# Substitutions in a minibinder against Parachela profilin

The target was profilin from Parachela.

Target sequence: MSWQDYVNNNLLGTGTCTGAAIAGHDGNIWAEGGDIAGRVTQAELTKISNAFNDPSGFQADGVRIGGDRYIYLTSDGTVMRIKKGAGGAIIVKTGQAIILATYNDTIQPGQCSVVVEKLGDYLKSVGY

Starting minibinder: QSLDDLSLEEAERVYRDFLREFERARREGEFRFREISSVRNEEDFQDYLEYLEEVLERARRAAQ

Predicted starting complex, target first:
Amino acid sequence: MSWQDYVNNNLLGTGTCTGAAIAGHDGNIWAEGGDIAGRVTQAELTKISNAFNDPSGFQADGVRIGGDRYIYLTSDGTVMRIKKGAGGAIIVKTGQAIILATYNDTIQPGQCSVVVEKLGDYLKSVGY
Amino acid sequence: QSLDDLSLEEAERVYRDFLREFERARREGEFRFREISSVRNEEDFQDYLEYLEEVLERARRAAQ
């Protein structure tokens, strides 16, 4: 299963994510899809990866995804939650990857979180 | 501490304190939240409040 298959099937295909990306901790995009494809950048993803260790910059300035500003809500070192209007994003950091998924006002954030965290747990279990 | 891990009492306190800050912000016309300065306007306050409502609801269910 390719990285794009994970984005297409395990994230977007669940109906709980409107956009998705999987990247390395260096922000290099392995796959992307949905409403952030072609918009989210390596620089944005690198900042997100680093913020799991120190979210103070996001607390001060918010989080940019595809140039859109989200407010920082919370994180626990492995899962980060951010919000823009009735939508938002869930980010999970694994040993090698960042999984980013966006959702809109038709999706409960918890539904998106379950899907993203499940993929994150799987990737961790297979060495990623 | 993650907001996802709050007890009901903690969630109620965080929610109440934030409502007090939101009321102050509306009264004074300055939308600044010291803990998270990226919350910069009324819309940001409303977005954060909506998340705290979800946190509180989740904590209430867990306490039942």

All structures and binding effects described here were computed, and none was measured.

## The binder's N-terminus and its neighbors

The first design changed the binder's serine 2 to alanine, serine 38 to arginine and aspartate 47 to glutamine. Predicted affinity fell sharply from that of the starting binder, which remained the parent sequence. Ser2 had hydrogen-bonded to profilin's Thr74, loop residue Ser38 had bonded to the backbone of Gln59 and Ala60, and Asp47, in the second helix, had rested against Lys83 and Gly85. The variant could not be placed reliably, leaving the cause unresolved.

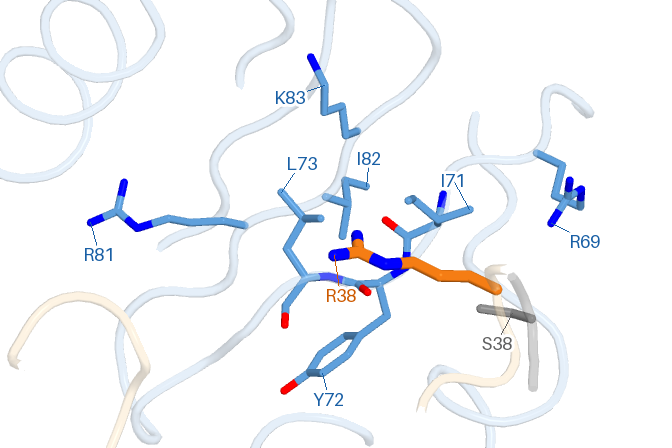
Serine 38 to arginine, laid onto the earlier pose near profilin's Arg69, Ile71 and Tyr72, with the old side chain gray, the new one orange and target residues blue. Only one of the repeated predictions is pictured each time, with dashes for its possible hydrogen bonds; the text goes by what most predictions agree on, which may be fewer bonds.

Changing glutamine 1 to methionine and glutamate 50 to arginine gave a much lower predicted affinity. Neither residue at position 1 held a steady contact. Glu50 had formed a salt bridge with the target's Lys83, whereas Arg50 lay against Gly85 and Ala86, and binder residues Ser2 and Leu3 lost their hold on Thr74. Putting a positive charge near a lysine plausibly contributed.

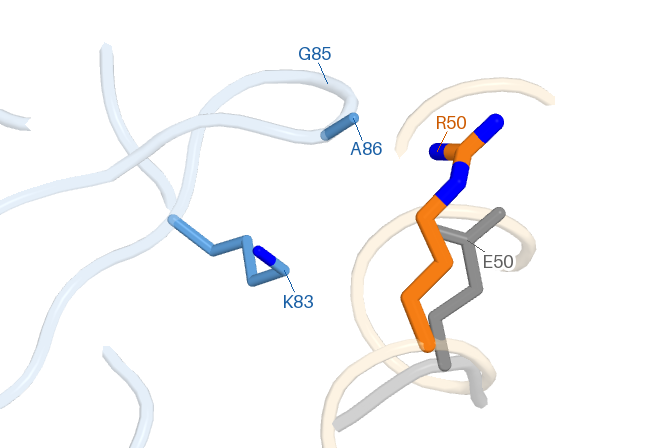
Glutamate 50 to arginine, with profilin's Lys83, Gly85 and Ala86.

The next design combined glutamine 1 to histidine, serine 2 to asparagine and glutamate 54 to leucine. Predicted affinity was essentially unchanged, and the parent sequence was kept. Asn2 stayed against the target's Asp76 but lacked serine's hydrogen bond to Thr74, while the backbone of His1 gained one. Leu54 settled against Pro109, which glutamate had only grazed. These exchanges may have offset one another.

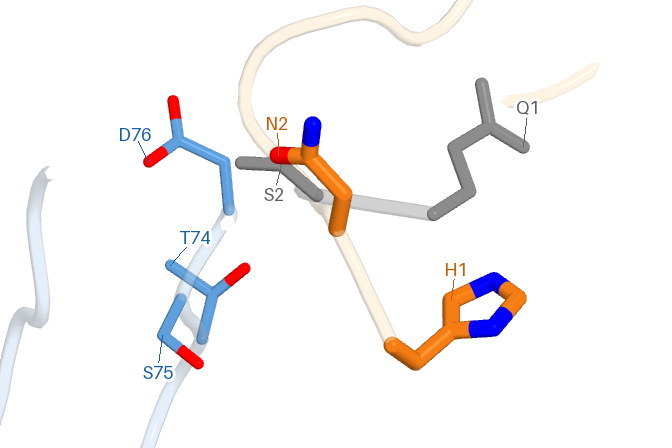
Serine 2 to asparagine and glutamine 1 to histidine, with profilin's Thr74, Ser75 and Asp76.

With aspartate 4 to isoleucine alone, predicted affinity decreased. Asp4 had lain against profilin's Arg81 and paired with its charge, but Ile4 found no stable partner. The binder's Glu54 picked up a salt bridge to Arg81, yet Leu3 lost its contacts with Thr74 and Ser2 left Asp76. The branched side chain seemed to seat the N-terminal loop less well.

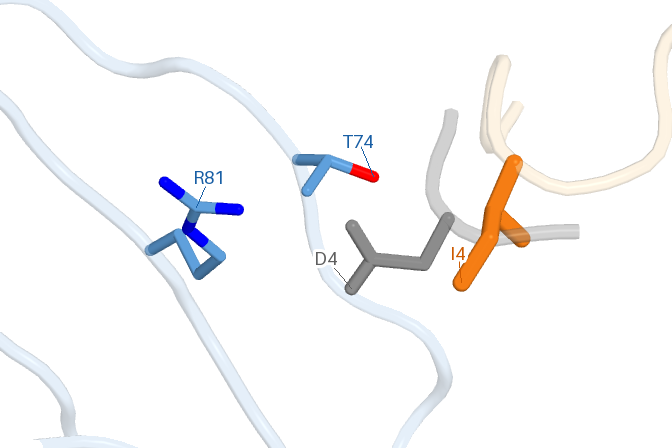
Aspartate 4 to isoleucine, with profilin's Thr74 and Arg81.

## The central loop and second helix

Serine 38 to asparagine, together with tyrosine 51 to asparagine, was strongly disfavored by the calculation. Ser38 had fitted closely against the target's Gln59 to Asp61, and the Tyr51 ring had covered Leu73, Thr74 and Arg81. No dependable binding geometry emerged. A small polar amide would be a poor cover for a leucine, although the larger residue at 38 could also have mattered.

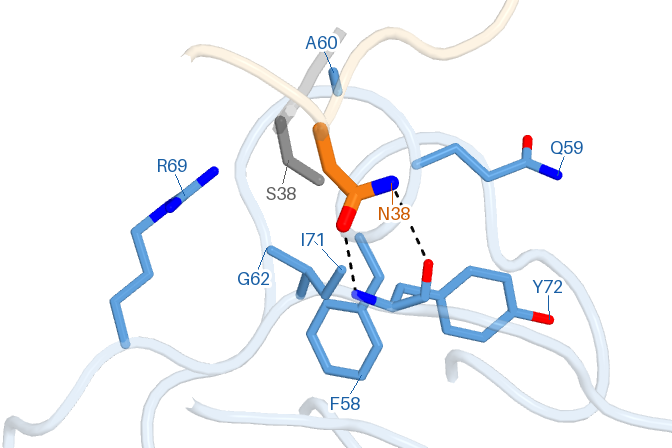
Serine 38 to asparagine, with profilin's Gln59, Ala60, Arg69, Ile71 and Tyr72.

Predicted affinity also dropped steeply for serine 2 to glutamine, serine 37 to arginine and tyrosine 51 to glutamate. In the parent sequence, Ser2 bonded to profilin's Thr74 and Ser37 to the backbone of Gln59 and Ala60. The modelled complex was too uncertain to interpret, but replacing the ring over Leu73 with a carboxylate could have been costly, since charged groups resist leaving water for nonpolar surfaces.

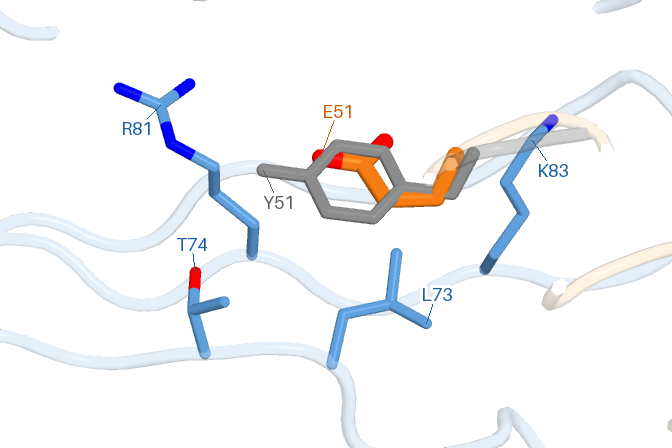
Tyrosine 51 to glutamate, with profilin's Leu73, Thr74, Arg81 and Lys83.

A design with aspartate 4 to alanine and glutamate 50 to glutamine had a far lower predicted affinity. These substitutions removed the negative charges that had paired with the target's Arg81 and Lys83, respectively. Without a trustworthy pose, their effects could not be separated.

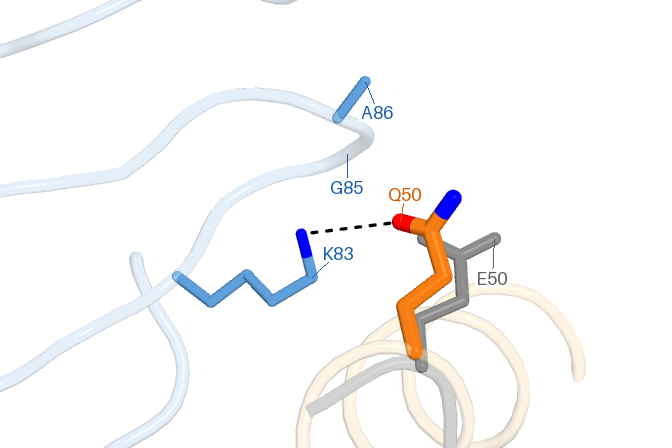
Glutamate 50 to glutamine, with profilin's Lys83, Gly85 and Ala86.

When aspartate 44 was changed to glutamate, predicted affinity increased, and this design became the parent sequence. Both acids, from their place in the second helix, formed a salt bridge with profilin's Arg69 and leaned on Ile71. Nearby, the binder's Ile36 gained contact with Tyr72, and the Ser38 side chain traded its hydrogen bond to the Gln59 backbone for one to the Tyr72 backbone. The extra methylene may have preserved the charge pair while letting the loop settle differently.

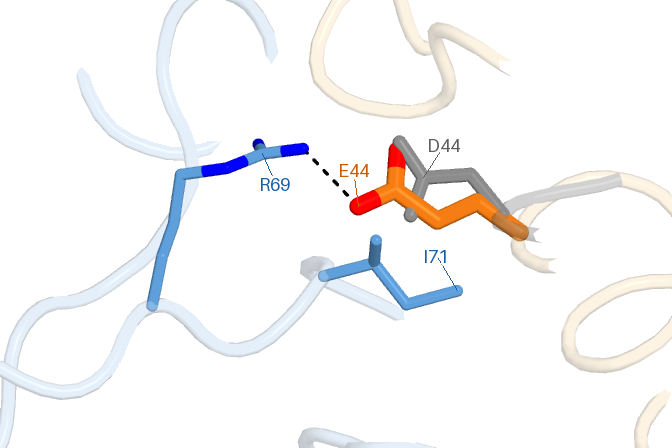
Aspartate 44 to glutamate, with profilin's Arg69 and Ile71.

## Facing profilin's strands

On the Glu44 background, glutamate 35 to arginine, glutamate 44 to leucine and aspartate 47 to tyrosine lowered predicted affinity greatly. Glu35 had only brushed the target's Gln59, so the others had more to lose. Leucine could not pair with Arg69, and tyrosine put a bulky ring where Asp47 had bonded to the Gly85 backbone. These remained possible explanations, as the binder took no well-defined position.

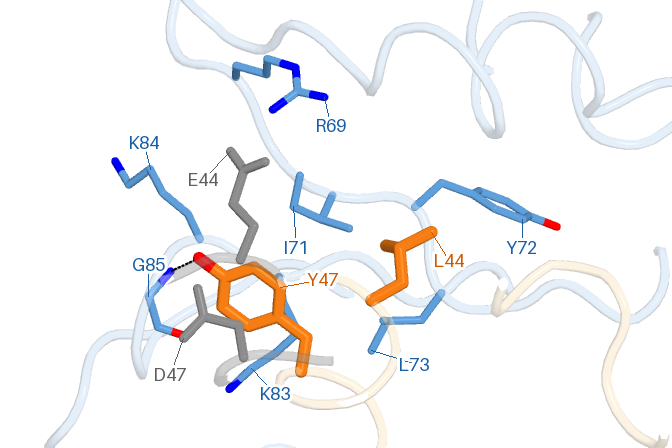
Aspartate 47 to tyrosine and glutamate 44 to leucine, with profilin's Arg69, Ile71, Lys83 and Gly85.

Next came serine 37 to asparagine, arginine 40 to lysine and tyrosine 51 to leucine, for which predicted affinity was much lower. Ser37 and Arg40 had both bonded to the backbone of profilin's Ala60, and Arg40 had also formed a salt bridge with Asp61. Lysine kept the charge without arginine's broad hydrogen-bonding group, and leucine lacked the ring that had lain over Leu73 and Thr74. The new arrangement could not be modelled with confidence.

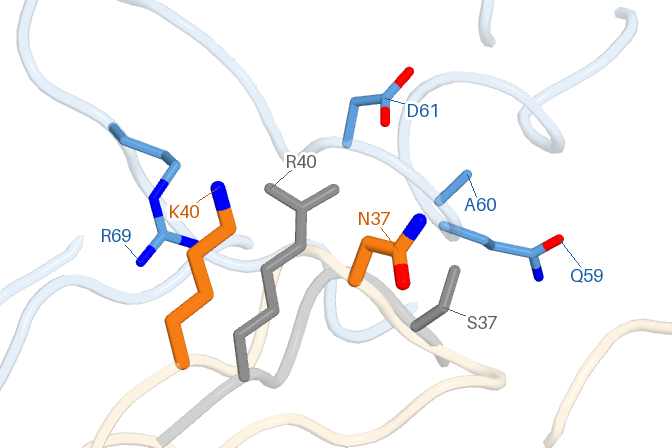
Serine 37 to asparagine and arginine 40 to lysine, with profilin's Gln59, Ala60, Asp61 and Arg69.

The calculation heavily disfavored glutamate 35 to lysine paired with tyrosine 48 to asparagine. Glu35 was peripheral, whereas Tyr48 had spanned the target's Ile71 and Leu73. Losing that hydrophobic cover was the likelier cause, though the variant gave no reliable complex to inspect.

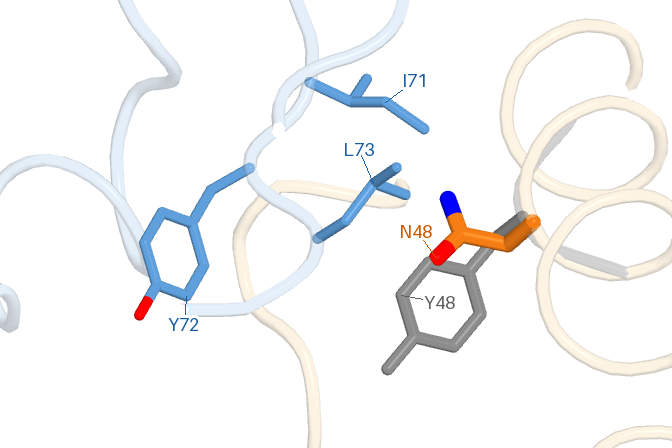
Tyrosine 48 to asparagine, laid onto the earlier pose, with profilin's Ile71, Tyr72 and Leu73.

Aspartate 4 to methionine was then combined with a reversion of glutamate 44 to aspartate, and predicted affinity fell a long way. Asp44 kept the contacts with profilin's Arg69 and Ile71, but Met4 lacked the salt bridge to Arg81 and scarcely reached it. The binder's Ser2 and Leu3 lost their hydrogen bonds to Thr74, and Ser2 left Asp76. New contacts from Glu54 to Arg81 and from Glu50 to Lys83 evidently did not compensate. The decline agreed with the earlier preference for glutamate at 44, but either substitution could have contributed.

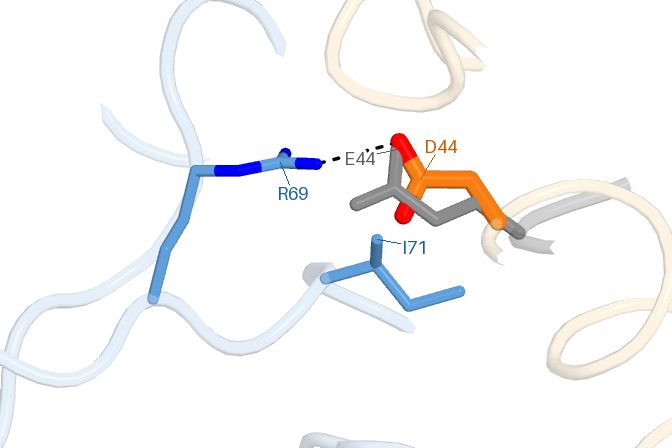
Glutamate 44 to aspartate, with profilin's Arg69 and Ile71.

Tyrosine 48 to arginine, glutamate 50 to tyrosine and glutamate 54 to aspartate together brought a large decrease in predicted affinity. They replaced the ring over the target's Ile71 and Leu73 with a charge, removed the acid paired with Lys83, and shortened a residue that hardly met Pro109. The first two looked the more disruptive, but the pose was too uncertain to tell.

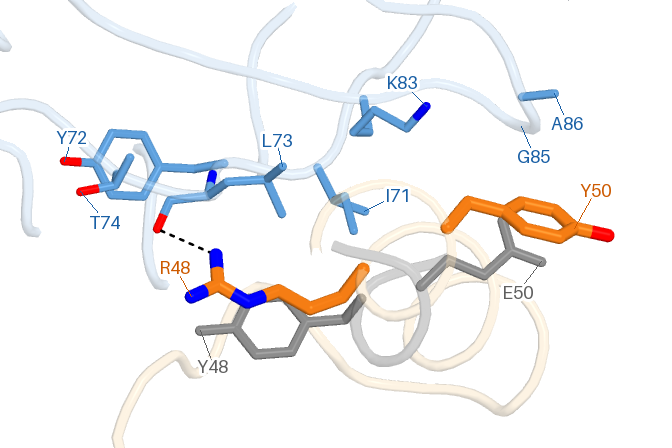
Tyrosine 48 to arginine and glutamate 50 to tyrosine, with profilin's Ile71, Leu73, Lys83 and Gly85.

## Around profilin's Tyr72, Leu73 and Thr74

For aspartate 4 to methionine with tyrosine 51 to phenylalanine, predicted affinity rose, and both substitutions joined Glu44 in the parent sequence. Met4 now lay against profilin's Arg81, giving up the salt bridge but also removing a negative charge near Asp76. Phe51 still covered Leu73 and Thr74, though no longer Arg81, and the binder's Ser2 lost its hydrogen bond to Thr74. Neither the acid at 4 nor the hydroxyl at 51 appeared essential. The contrast with the previous Met4 design suggested that methionine's value depended on the rest of the binder.

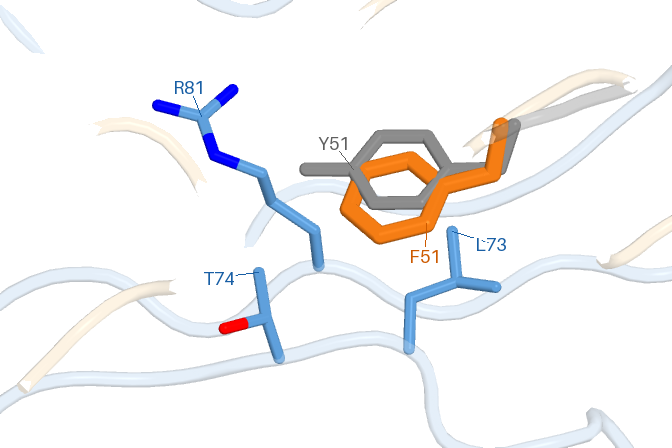
Tyrosine 51 to phenylalanine, with profilin's Leu73, Thr74 and Arg81.

Changing serine 37 to aspartate and serine 38 to aspartate made predicted affinity lower. Both kept their backbone pairing with the target's Gln59, but their hydrogen bonds to Ala60 disappeared, and the binder's Ile36 left Tyr72. Asp38 pressed against Gln59, Asp61, Gly62 and Ile71. Two carboxylates so near profilin's Asp61 may have cost more in repulsion and lost hydration than the added packing returned.

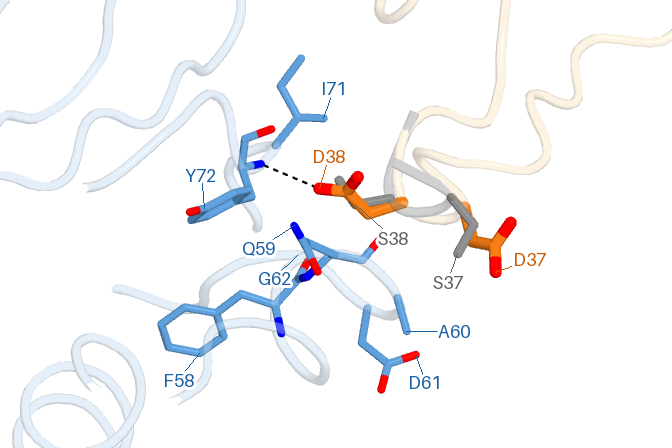
Serine 38 to aspartate and serine 37 to aspartate, with profilin's Gln59, Ala60, Asp61, Gly62 and Ile71.

A design carrying serine 2 to asparagine, isoleucine 36 to asparagine and serine 37 to glycine was favored by the calculation and became the parent sequence. Asn2 added a hydrogen bond to profilin's Asp76, and the backbone of the binder's Gln1 bonded to Thr74. Asn36 exchanged isoleucine's packing on Gln59 and Tyr72 for a hydrogen bond to the Tyr72 backbone. Gly37 kept the backbone pairing with Gln59 but lost the bond to Ala60, while Ser38 shifted from Ala60 and Asp61 toward Ile71. Glycine's flexibility may have eased this rearrangement, but no substitution could be credited alone, and Asn2 had earlier appeared in a design with no net gain.

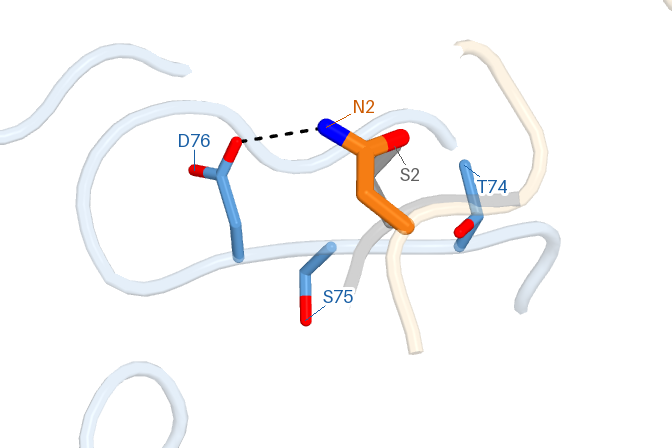
Serine 2 to asparagine, with profilin's Thr74, Ser75 and Asp76.

With phenylalanine 51 to leucine as the only substitution, predicted affinity decreased sharply. Leu51 still touched the target's Leu73 but no longer reached Thr74. The binder's Tyr48 also lost contact with Ile71, and Glu50 lost its salt bridge to Lys83. Hydrophobicity alone was apparently insufficient, and a broad, flat ring may have held this stretch of helix in place.

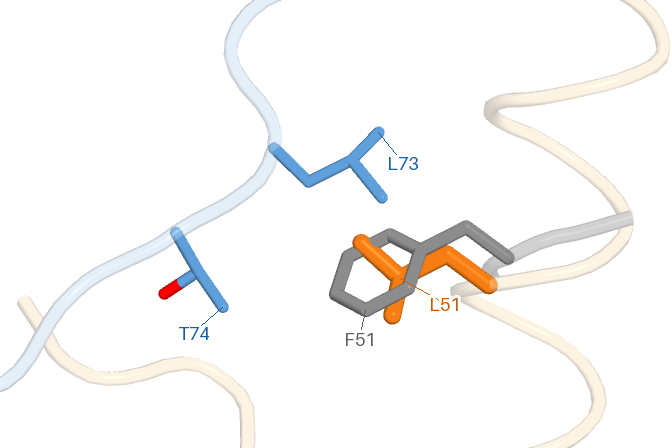
Phenylalanine 51 to leucine, with profilin's Leu73 and Thr74.

## The interface as a whole

The best design carried Asn2, Met4, Asn36, Gly37, Glu44 and Phe51. Its predicted affinity was far higher than that of the starting binder, and its interface was modelled with confidence.

Final sequence: QNLMDLSLEEAERVYRDFLREFERARREGEFRFRENGSVRNEEEFQDYLEFLEEVLERARRAAQ

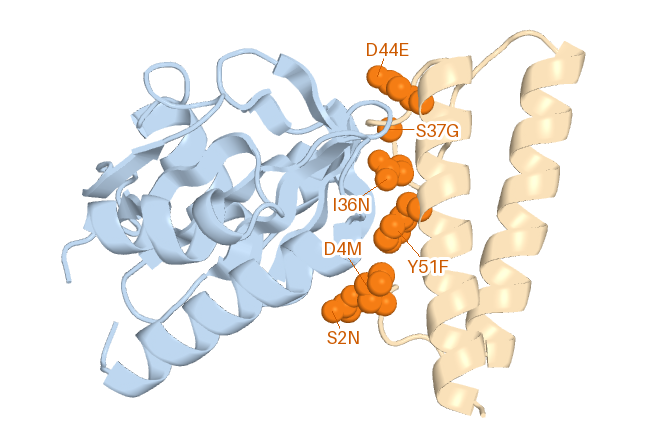
The final complex, with profilin pale blue, the binder pale orange and the side chains that differ from the start as orange spheres.

The predictions favored aromatic rings at binder positions 48 and 51, covering profilin's Ile71, Leu73 and Thr74. Around them, they favored acids facing the target's positive charges: glutamate at 44 for Arg69, and Glu50 and Asp47 beside Lys83. The evidence was most direct at 44 and 51, where single substitutions were compared.

In the binder's central loop, the favored arrangement had small residues at 37 and 38 pairing with the Gln59 backbone, Asn36 bonding to the Tyr72 backbone, and Arg40 meeting Asp61. At the N-terminus, it had backbone hydrogen bonds to Thr74, Asn2 bonding to Asp76, and Met4 along Arg81.

The predictions argued against isoleucine at 4, larger or charged residues at 37 and 38, removing the acid at 44, 47 or 50, and losing the ring at 48 or 51. Most of these warnings came from combined substitutions and were therefore tentative, but leucine at 51 was strongly disfavored on its own.